# Substitutions in a minibinder against a putative lipid carrier protein

The target is a putative lipid carrier protein from an unclassified Cellvibrio.

Target sequence: MSRAARVVPDRLQQVALARSLNYALREAIAAGELDFFCDKLLNICVKDIGVQFSIRYRNHKLVVEHLQTEADLRFSASSYDLLLIATQRLDPDMLFFQRRLEMNGDTELGLGIKNLLASIELNTQLPPRIGAAVQQIAGYVARYR

Starting binder: DNYFKLSKKEVKMMKKMAMEMYQAAGGSDPNAFEFDEDDPNYMNSKAFPKLEFYFLLYVFFHP

Modelled complex:
């Protein structure tokens, strides 16, 4: 588990995650591209840093909650692979084939999440300085791994 | 609205972590994350979403 994930209160992580996800996905939300997610519950495990939480989509807004025991889909990935997907350095389909990304549960929700991951262009959705920071970190991660 | 208020300790923690990532990415503004913490709408300030994003980069990727 990462040092920060151990000491940062869950509330703080959840607030920042929810607001940042809604910001990064604002165009996808406006285009109806998250409508498949309505009335569903997704559990996420970021396995390399030990972060786990639940996401639901309600009133055109992603909501991050404490991990629930039952969800429609369970999704597992490393933070590094998620970053490389979001910066378009890796193909999500290849990572699923290699079992580096794993999903179990509702097939329709899983297809929707997979399509969303493939469509993300994080650099076009973030302010330029933040986008540059993300690319700098992704370059380090790609070299180190 | 479940997320509208953070403690002063939580804000201080976010600022420290976010500043480390901001500087590592080449940021030079020592006031990049300053906002009026007594303003009940500080989370809607221009600085706060930026603070949150660099904070998350720290949480996910700082060793």
């Amino acid at each position: 588990m990462s040092r920060a994930a151990r000491v940062v209160p869950d509330r703080l992580q959840q607030v920042a995650l929810a607001r940042s996800l809604n910001y990064a996905l604002r165009e996808a939300i406006a285009a109806g591209e998250l409508d498949f997610f309505c009335d569903k519950l997704l559990n996420i495990c970021v396995k390399d840093i030990g972060v786990q939480f639940s996401i639901r989509y309600r009133n055109h807004k992603l909501v991050v909650e404490h991990l629930q025991t039952e969800a429609d889909l369970r999704f597992s990935a490393s933070s590094y692979d998620l970053l490389l997907i979001a910066t378009q350095r890796l193909d999500p389909d290849m990572l699923f084939f290699q079992r580096r990304l794993e999903m179990n549960g509702d097939t329709e929700l899983g297809l929707g999440i997979k399509n969303l991951l493939a469509s993300i262009e994080l650099n076009t959705q973030l302010p330029p300085r933040i986008g540059a920071a993300v690319q700098q970190i992704a370059g380090y991660v790609a070299r180190y791994r | 609205d479940n997320y509208f208020k953070l403690s002063k300790k939580e804000v201080k923690m976010m600022k420290k972590m976010a500043m480390e990532m901001y500087q590592a990415a080449g940021g030079s503004d020592p006031n990049a994350f300053e906002f009026d913490e007594d303003d009940p709408n500080y989370m809607n300030s221009k600085a706060f979403p930026k603070l949150e994003f660099y904070f998350l980069l720290y949480v996910f990727f700082h060793p």

All structures and outcomes here are computed predictions, and none has been tested by experiment.

1. Is the Y3E, F53H, F55Y candidate a gain, a loss or neutral for predicted binding? A large loss. In the starting binder, Phe53 rests on the target's Ser20, Leu126 and Ile130, and Phe55 on its Val8, Leu12 and Ala16, while Tyr3 has no lasting contact. The candidate cannot be placed reliably on the target. More polar rings probably suit these mostly nonpolar patches poorly, though no single substitution can be blamed.

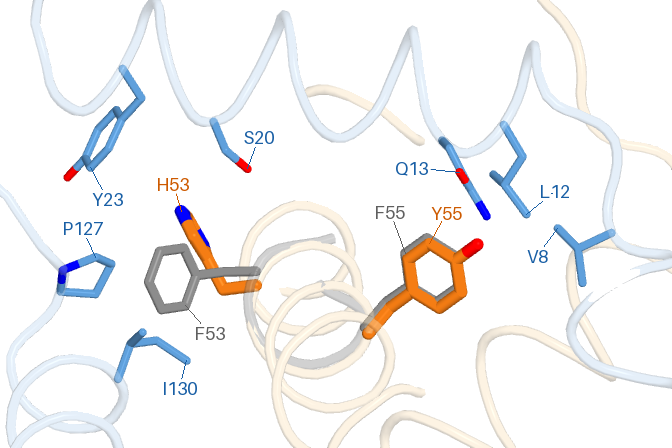
F53H and F55Y, with old side chains in gray, new ones in orange and target residues, including Val8, Leu12, Ser20 and Ile130, in blue. The close-ups each come from a single predicted structure, whose polar contacts are dashed; the description keeps to bonds found in a majority of the models.

2. Is M14N a predicted upgrade? No, a steep downgrade. Met14, in the binder's first helix, lies against target Leu12, whereas Asn14 finds no steady partner. The binder shifts, gaining contacts at target Ala133 and Gln136 but losing its bonds to target Arg11. Asparagine is probably too short and polar to cover the leucine.

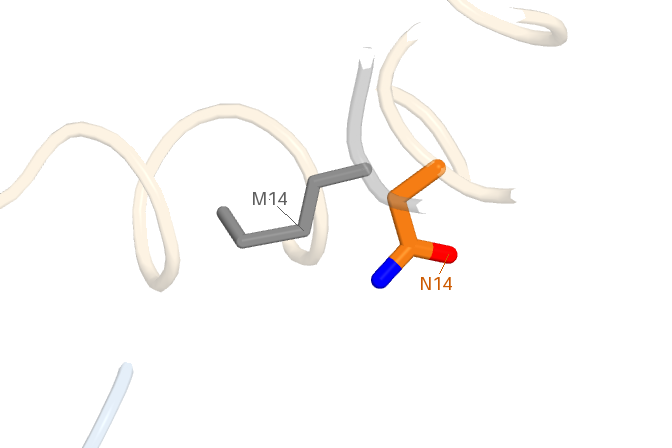
M14N, with the old binder laid onto the new pose.

3. After K5Q and E10W, how well is this binder expected to bind? Far less well than before. Target Arg11 loses both a backbone hydrogen bond from the binder's loop residue Lys5 and a salt bridge from its first-helix Glu10. In the shifted pose, Gln5 has no regular contact and Trp10 leans on target Pro9. Losing the charge pair is a plausible cause, but it is not tested alone.

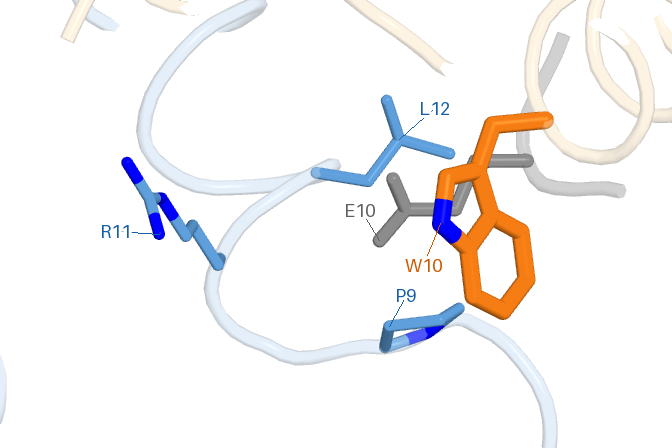
E10W with target Pro9, Arg11 and Leu12.

4. Which direction does the predicted affinity move with M17E? Sharply downward. Met17 in the binder's first helix covers target Val8, and Glu17 does not. The binder moves, and its bonds to target Arg11 break. A charged group is likely unwelcome beside this hydrophobic stretch.

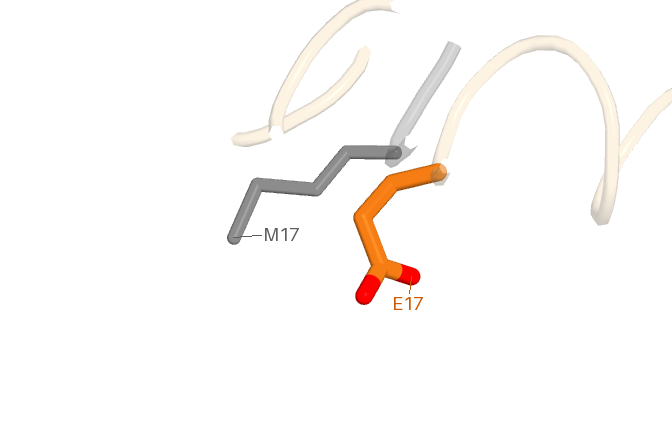
M17E, with the old binder superimposed on the new pose.

5. Where does the L6V candidate stand relative to the running best in modelled binding? About level, so the starting design stays. The binder's loop residue Leu6 sits against target Leu12, while the shorter Val6 only grazes the target's Arg11, Leu12, Val15 and Arg19. New contacts from binder Tyr3 and Phe4 may offset the packing lost here and along the helices.

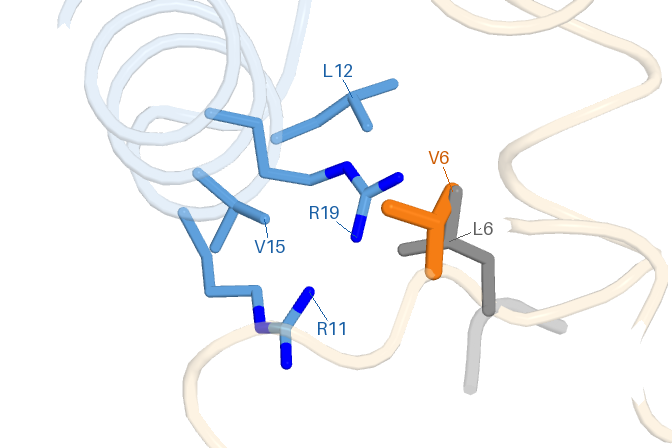
L6V with target Arg11, Leu12, Val15 and Arg19, the old binder laid onto the new pose.

6. Does predicted binding drop with F60I? Yes, it drops. Phe60, late in the binder's second helix, reaches the target's Leu17, Val46 and Ile49 and makes a backbone hydrogen bond to its Ser79. Ile60 keeps only target Ile49, suggesting that this pocket needs the reach of a ring as well as hydrophobicity.

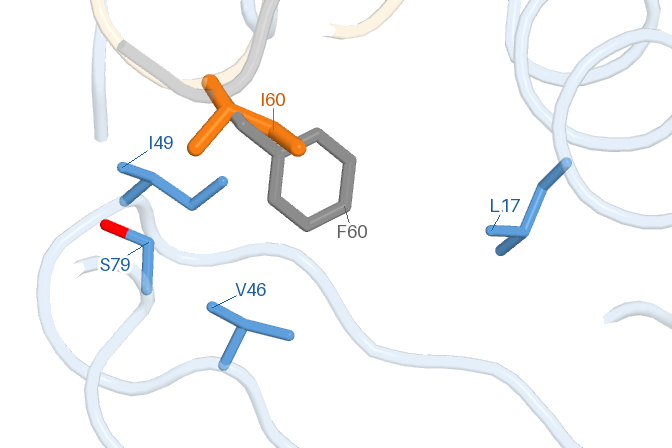
F60I with target Leu17, Val46, Ile49 and Ser79.

7. Do Y22Q and E52M amount to a gain, a loss or no change in computed binding? A heavy loss. Binder Tyr22, in the first helix, has no stable contact, but Glu52, in the second, touches target Ala16 and forms a salt bridge with target Arg19. Methionine cannot pair with that charge, which may matter, but with two substitutions and no dependable pose the cause remains open.

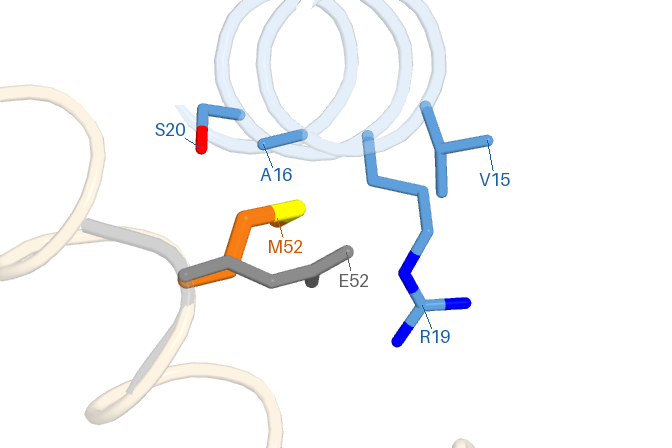
E52M laid onto the earlier design's pose, with target Val15, Ala16, Arg19 and Ser20.

8. Is F55M with L56M an upgrade? No, a predicted downgrade. In the binder's second helix, Met56 meets target Ala16 and Leu17 just as Leu56 does. Met55 keeps target Leu12 but gives up Val8 and Ala16. This hints that the broad ring is missed, although neither substitution is isolated.

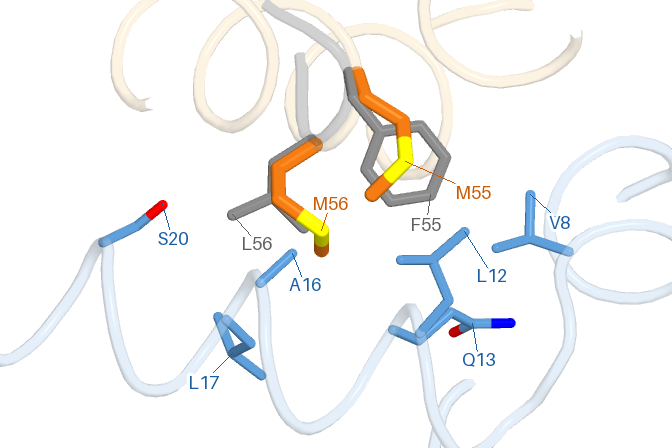
F55M and L56M with target residues including Val8, Leu12, Ala16 and Leu17.

9. After A25M, how well is the binder predicted to bind? Better than before, and this candidate becomes the running best. Ala25 in the binder's first helix touches only target Ala133, while Met25 also reaches the target's Gln136 and Ile137. The longer nonpolar chain probably fills spare room along that helix. Elsewhere some packing is lost, while binder Tyr3 and Phe4 pick up contacts.

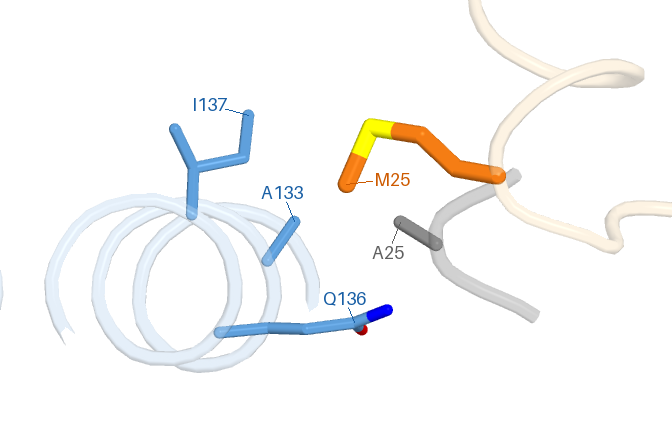
A25M with target Ala133, Gln136 and Ile137.

10. Which way does the modelled affinity move with K5D? Downward. The binder's loop keeps its backbone hydrogen bond to target Arg11, and the new acid forms no salt bridge. Nearby, binder Tyr3 leaves target Val15 and Ala18, and binder Phe4 leaves target Lys61. The charge reversal may unsettle the loop, but its own contacts do not explain the result.

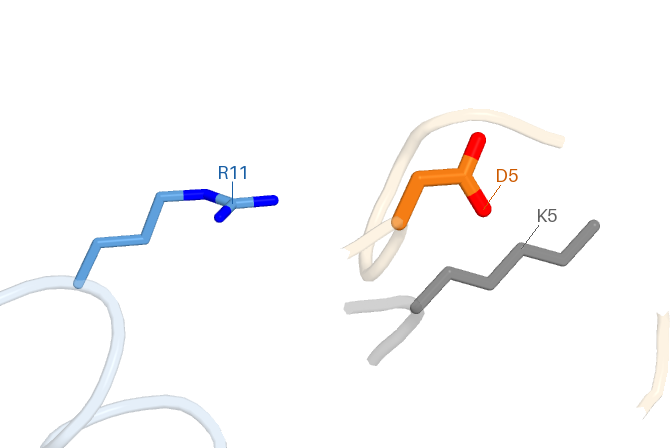
K5D with target Arg11.

11. Where do P49I and K50E put predicted binding relative to the running best? Ahead of it, and both are carried forward. In the binder's second helix, Ile49 takes over proline's contact with target Tyr23. Glu50 keeps lysine's contact with target Ile130, adds target Pro127 and forms a salt bridge with target Arg129. An opposite charge near that arginine plausibly helps, but the credit belongs to the pair.

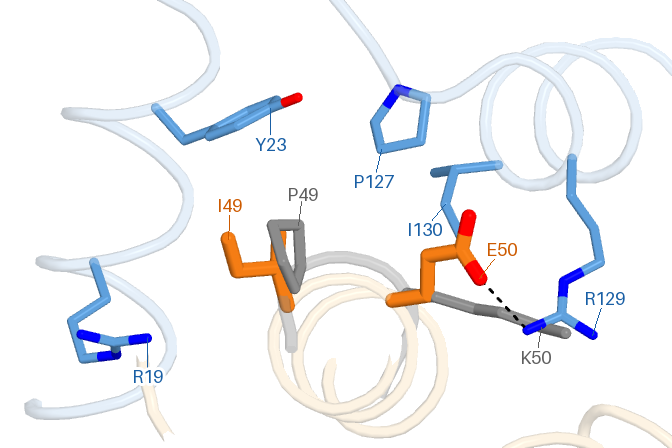
P49I and K50E with target Arg19, Tyr23, Pro127, Arg129 and Ile130.

12. Does computed binding fall with M14F and I49K? Yes, it falls. Binder Phe14 retains methionine's contact with target Leu12 and adds target Ala16. Binder Lys49 merely brushes the target's Arg19 and Tyr23, where isoleucine sits against the tyrosine. Lost packing, a positive charge near arginine or the bulkier ring at position 14 could each be responsible.

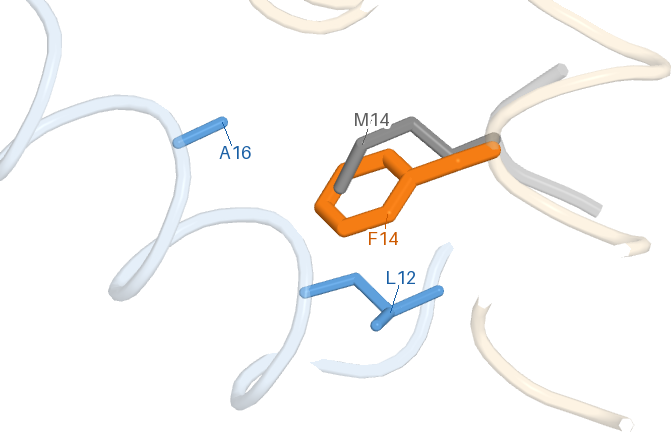
M14F with target Leu12 and Ala16.

13. Does Y58F count as a gain, a loss or neutral for predicted binding? Neutral, and it is not kept. Either ring in the binder's second helix lies on target Ala4, so the hydroxyl appears to contribute little.

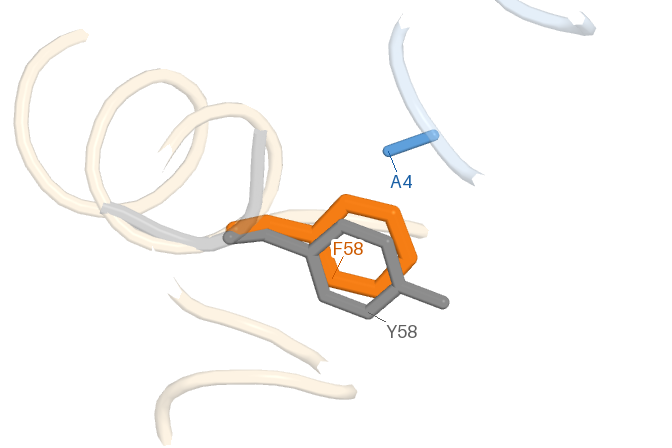
Y58F with target Ala4.

14. Is the combination of L6F, M43Q and E52P an upgrade? Yes, a predicted upgrade, and all three join the running best. Binder Phe6 extends leucine's contacts with target Leu12 and Val15 to Ala16 and Arg19. The binder's loop residue Gln43 only skims target Arg19, losing the packing and backbone hydrogen bond of Met43. Binder Pro52 gives up the salt bridge to that arginine and rests on target Ala16. Wider packing and a new backbone hydrogen bond from binder Phe4 to the arginine may compensate. No substitution can be credited alone, but this salt bridge is evidently dispensable here.

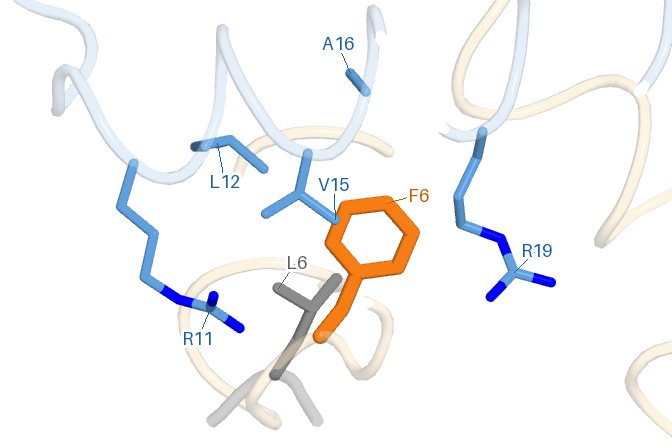
L6F with target Arg11, Leu12, Val15, Ala16 and Arg19.

15. After L56W, L57W and F61N, how well is the binder expected to bind? Much less well than before. In its second helix, both tryptophans keep the leucines' contacts, with Trp56 adding the target's Gln13 and Phe53, and Trp57 its Ala133 and Val134. However, Asn61 abandons the target patch of Ser79, Tyr80, Leu83 and Ile137 that Phe61 covers, and binder Met21 and Met25 lose contacts too. The vacated patch, crowding by the tryptophans or both may explain the decline.

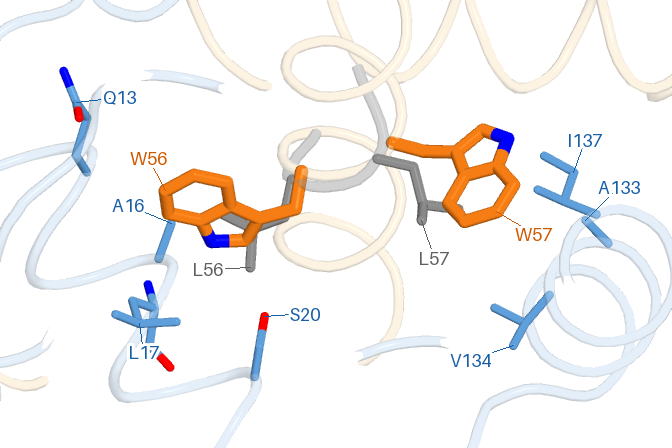
L56W and L57W with target residues including Gln13, Ala16, Leu17, Ala133, Val134 and Ile137.

16. In which direction does Q43Y move the predicted affinity? Neither way, as it stays roughly put, and Gln43 is retained. Both side chains in this binder loop make only glancing contact with target Arg19, so the ring seems to find nothing more to hold.

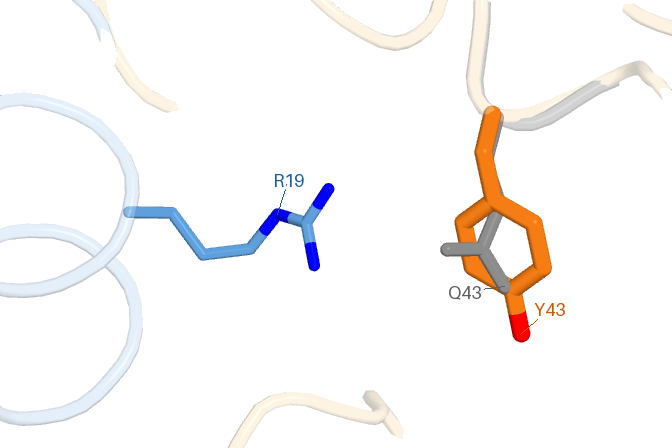
Q43Y with target Arg19.

The best design overall is candidate 14, which carries L6F, A25M, M43Q, P49I, K50E and E52P. It has a confidently modelled interface and is predicted to bind far better than the starting design.

Final binder: DNYFKFSKKEVKMMKKMAMEMYQAMGGSDPNAFEFDEDDPNYQNSKAFIELPFYFLLYVFFHP

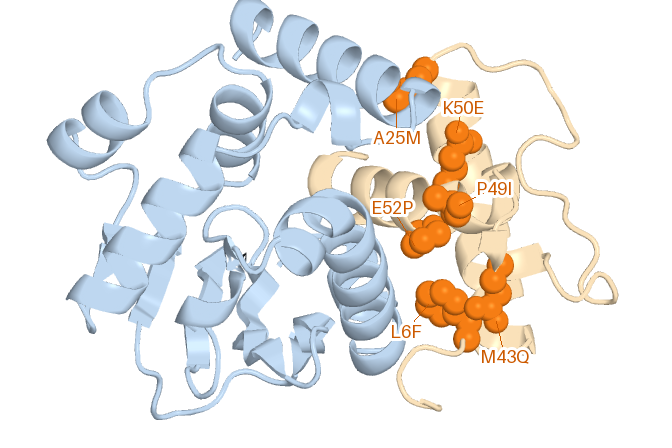
The whole final complex, with the target in pale blue, the binder in pale orange and the side chains that differ from the start as orange spheres.

The predictions favor a broad hydrophobic face on the binder. Its second helix supplies Phe53 against target Leu126 and Ile130, Phe55 against target Val8, Leu12 and Ala16, Phe60 against target Val46 and Ile49, and Phe61 against target Tyr80 and Leu83. Of these, only Phe60 is tested alone. The first helix does best with long nonpolar chains: Met14 on target Leu12, Met17 on target Val8, and Met25 across target Ala133, Gln136 and Ile137. Binder Phe6 and Ile49 extend this face, though both arrive alongside other substitutions.

The favored polar contacts pair binder Glu10 with target Arg11 and binder Glu50 with target Arg129, while the backbone of binder residues 3 to 5 bonds to the target's Arg11 and Arg19. Binder positions 43 and 58 tolerate the swaps tried. The predictions argue against short polar or charged residues at binder positions 14 and 17, aspartate at 5, smaller or more polar replacements for the second helix's phenylalanines, and extra bulk that comes at the cost of existing contacts.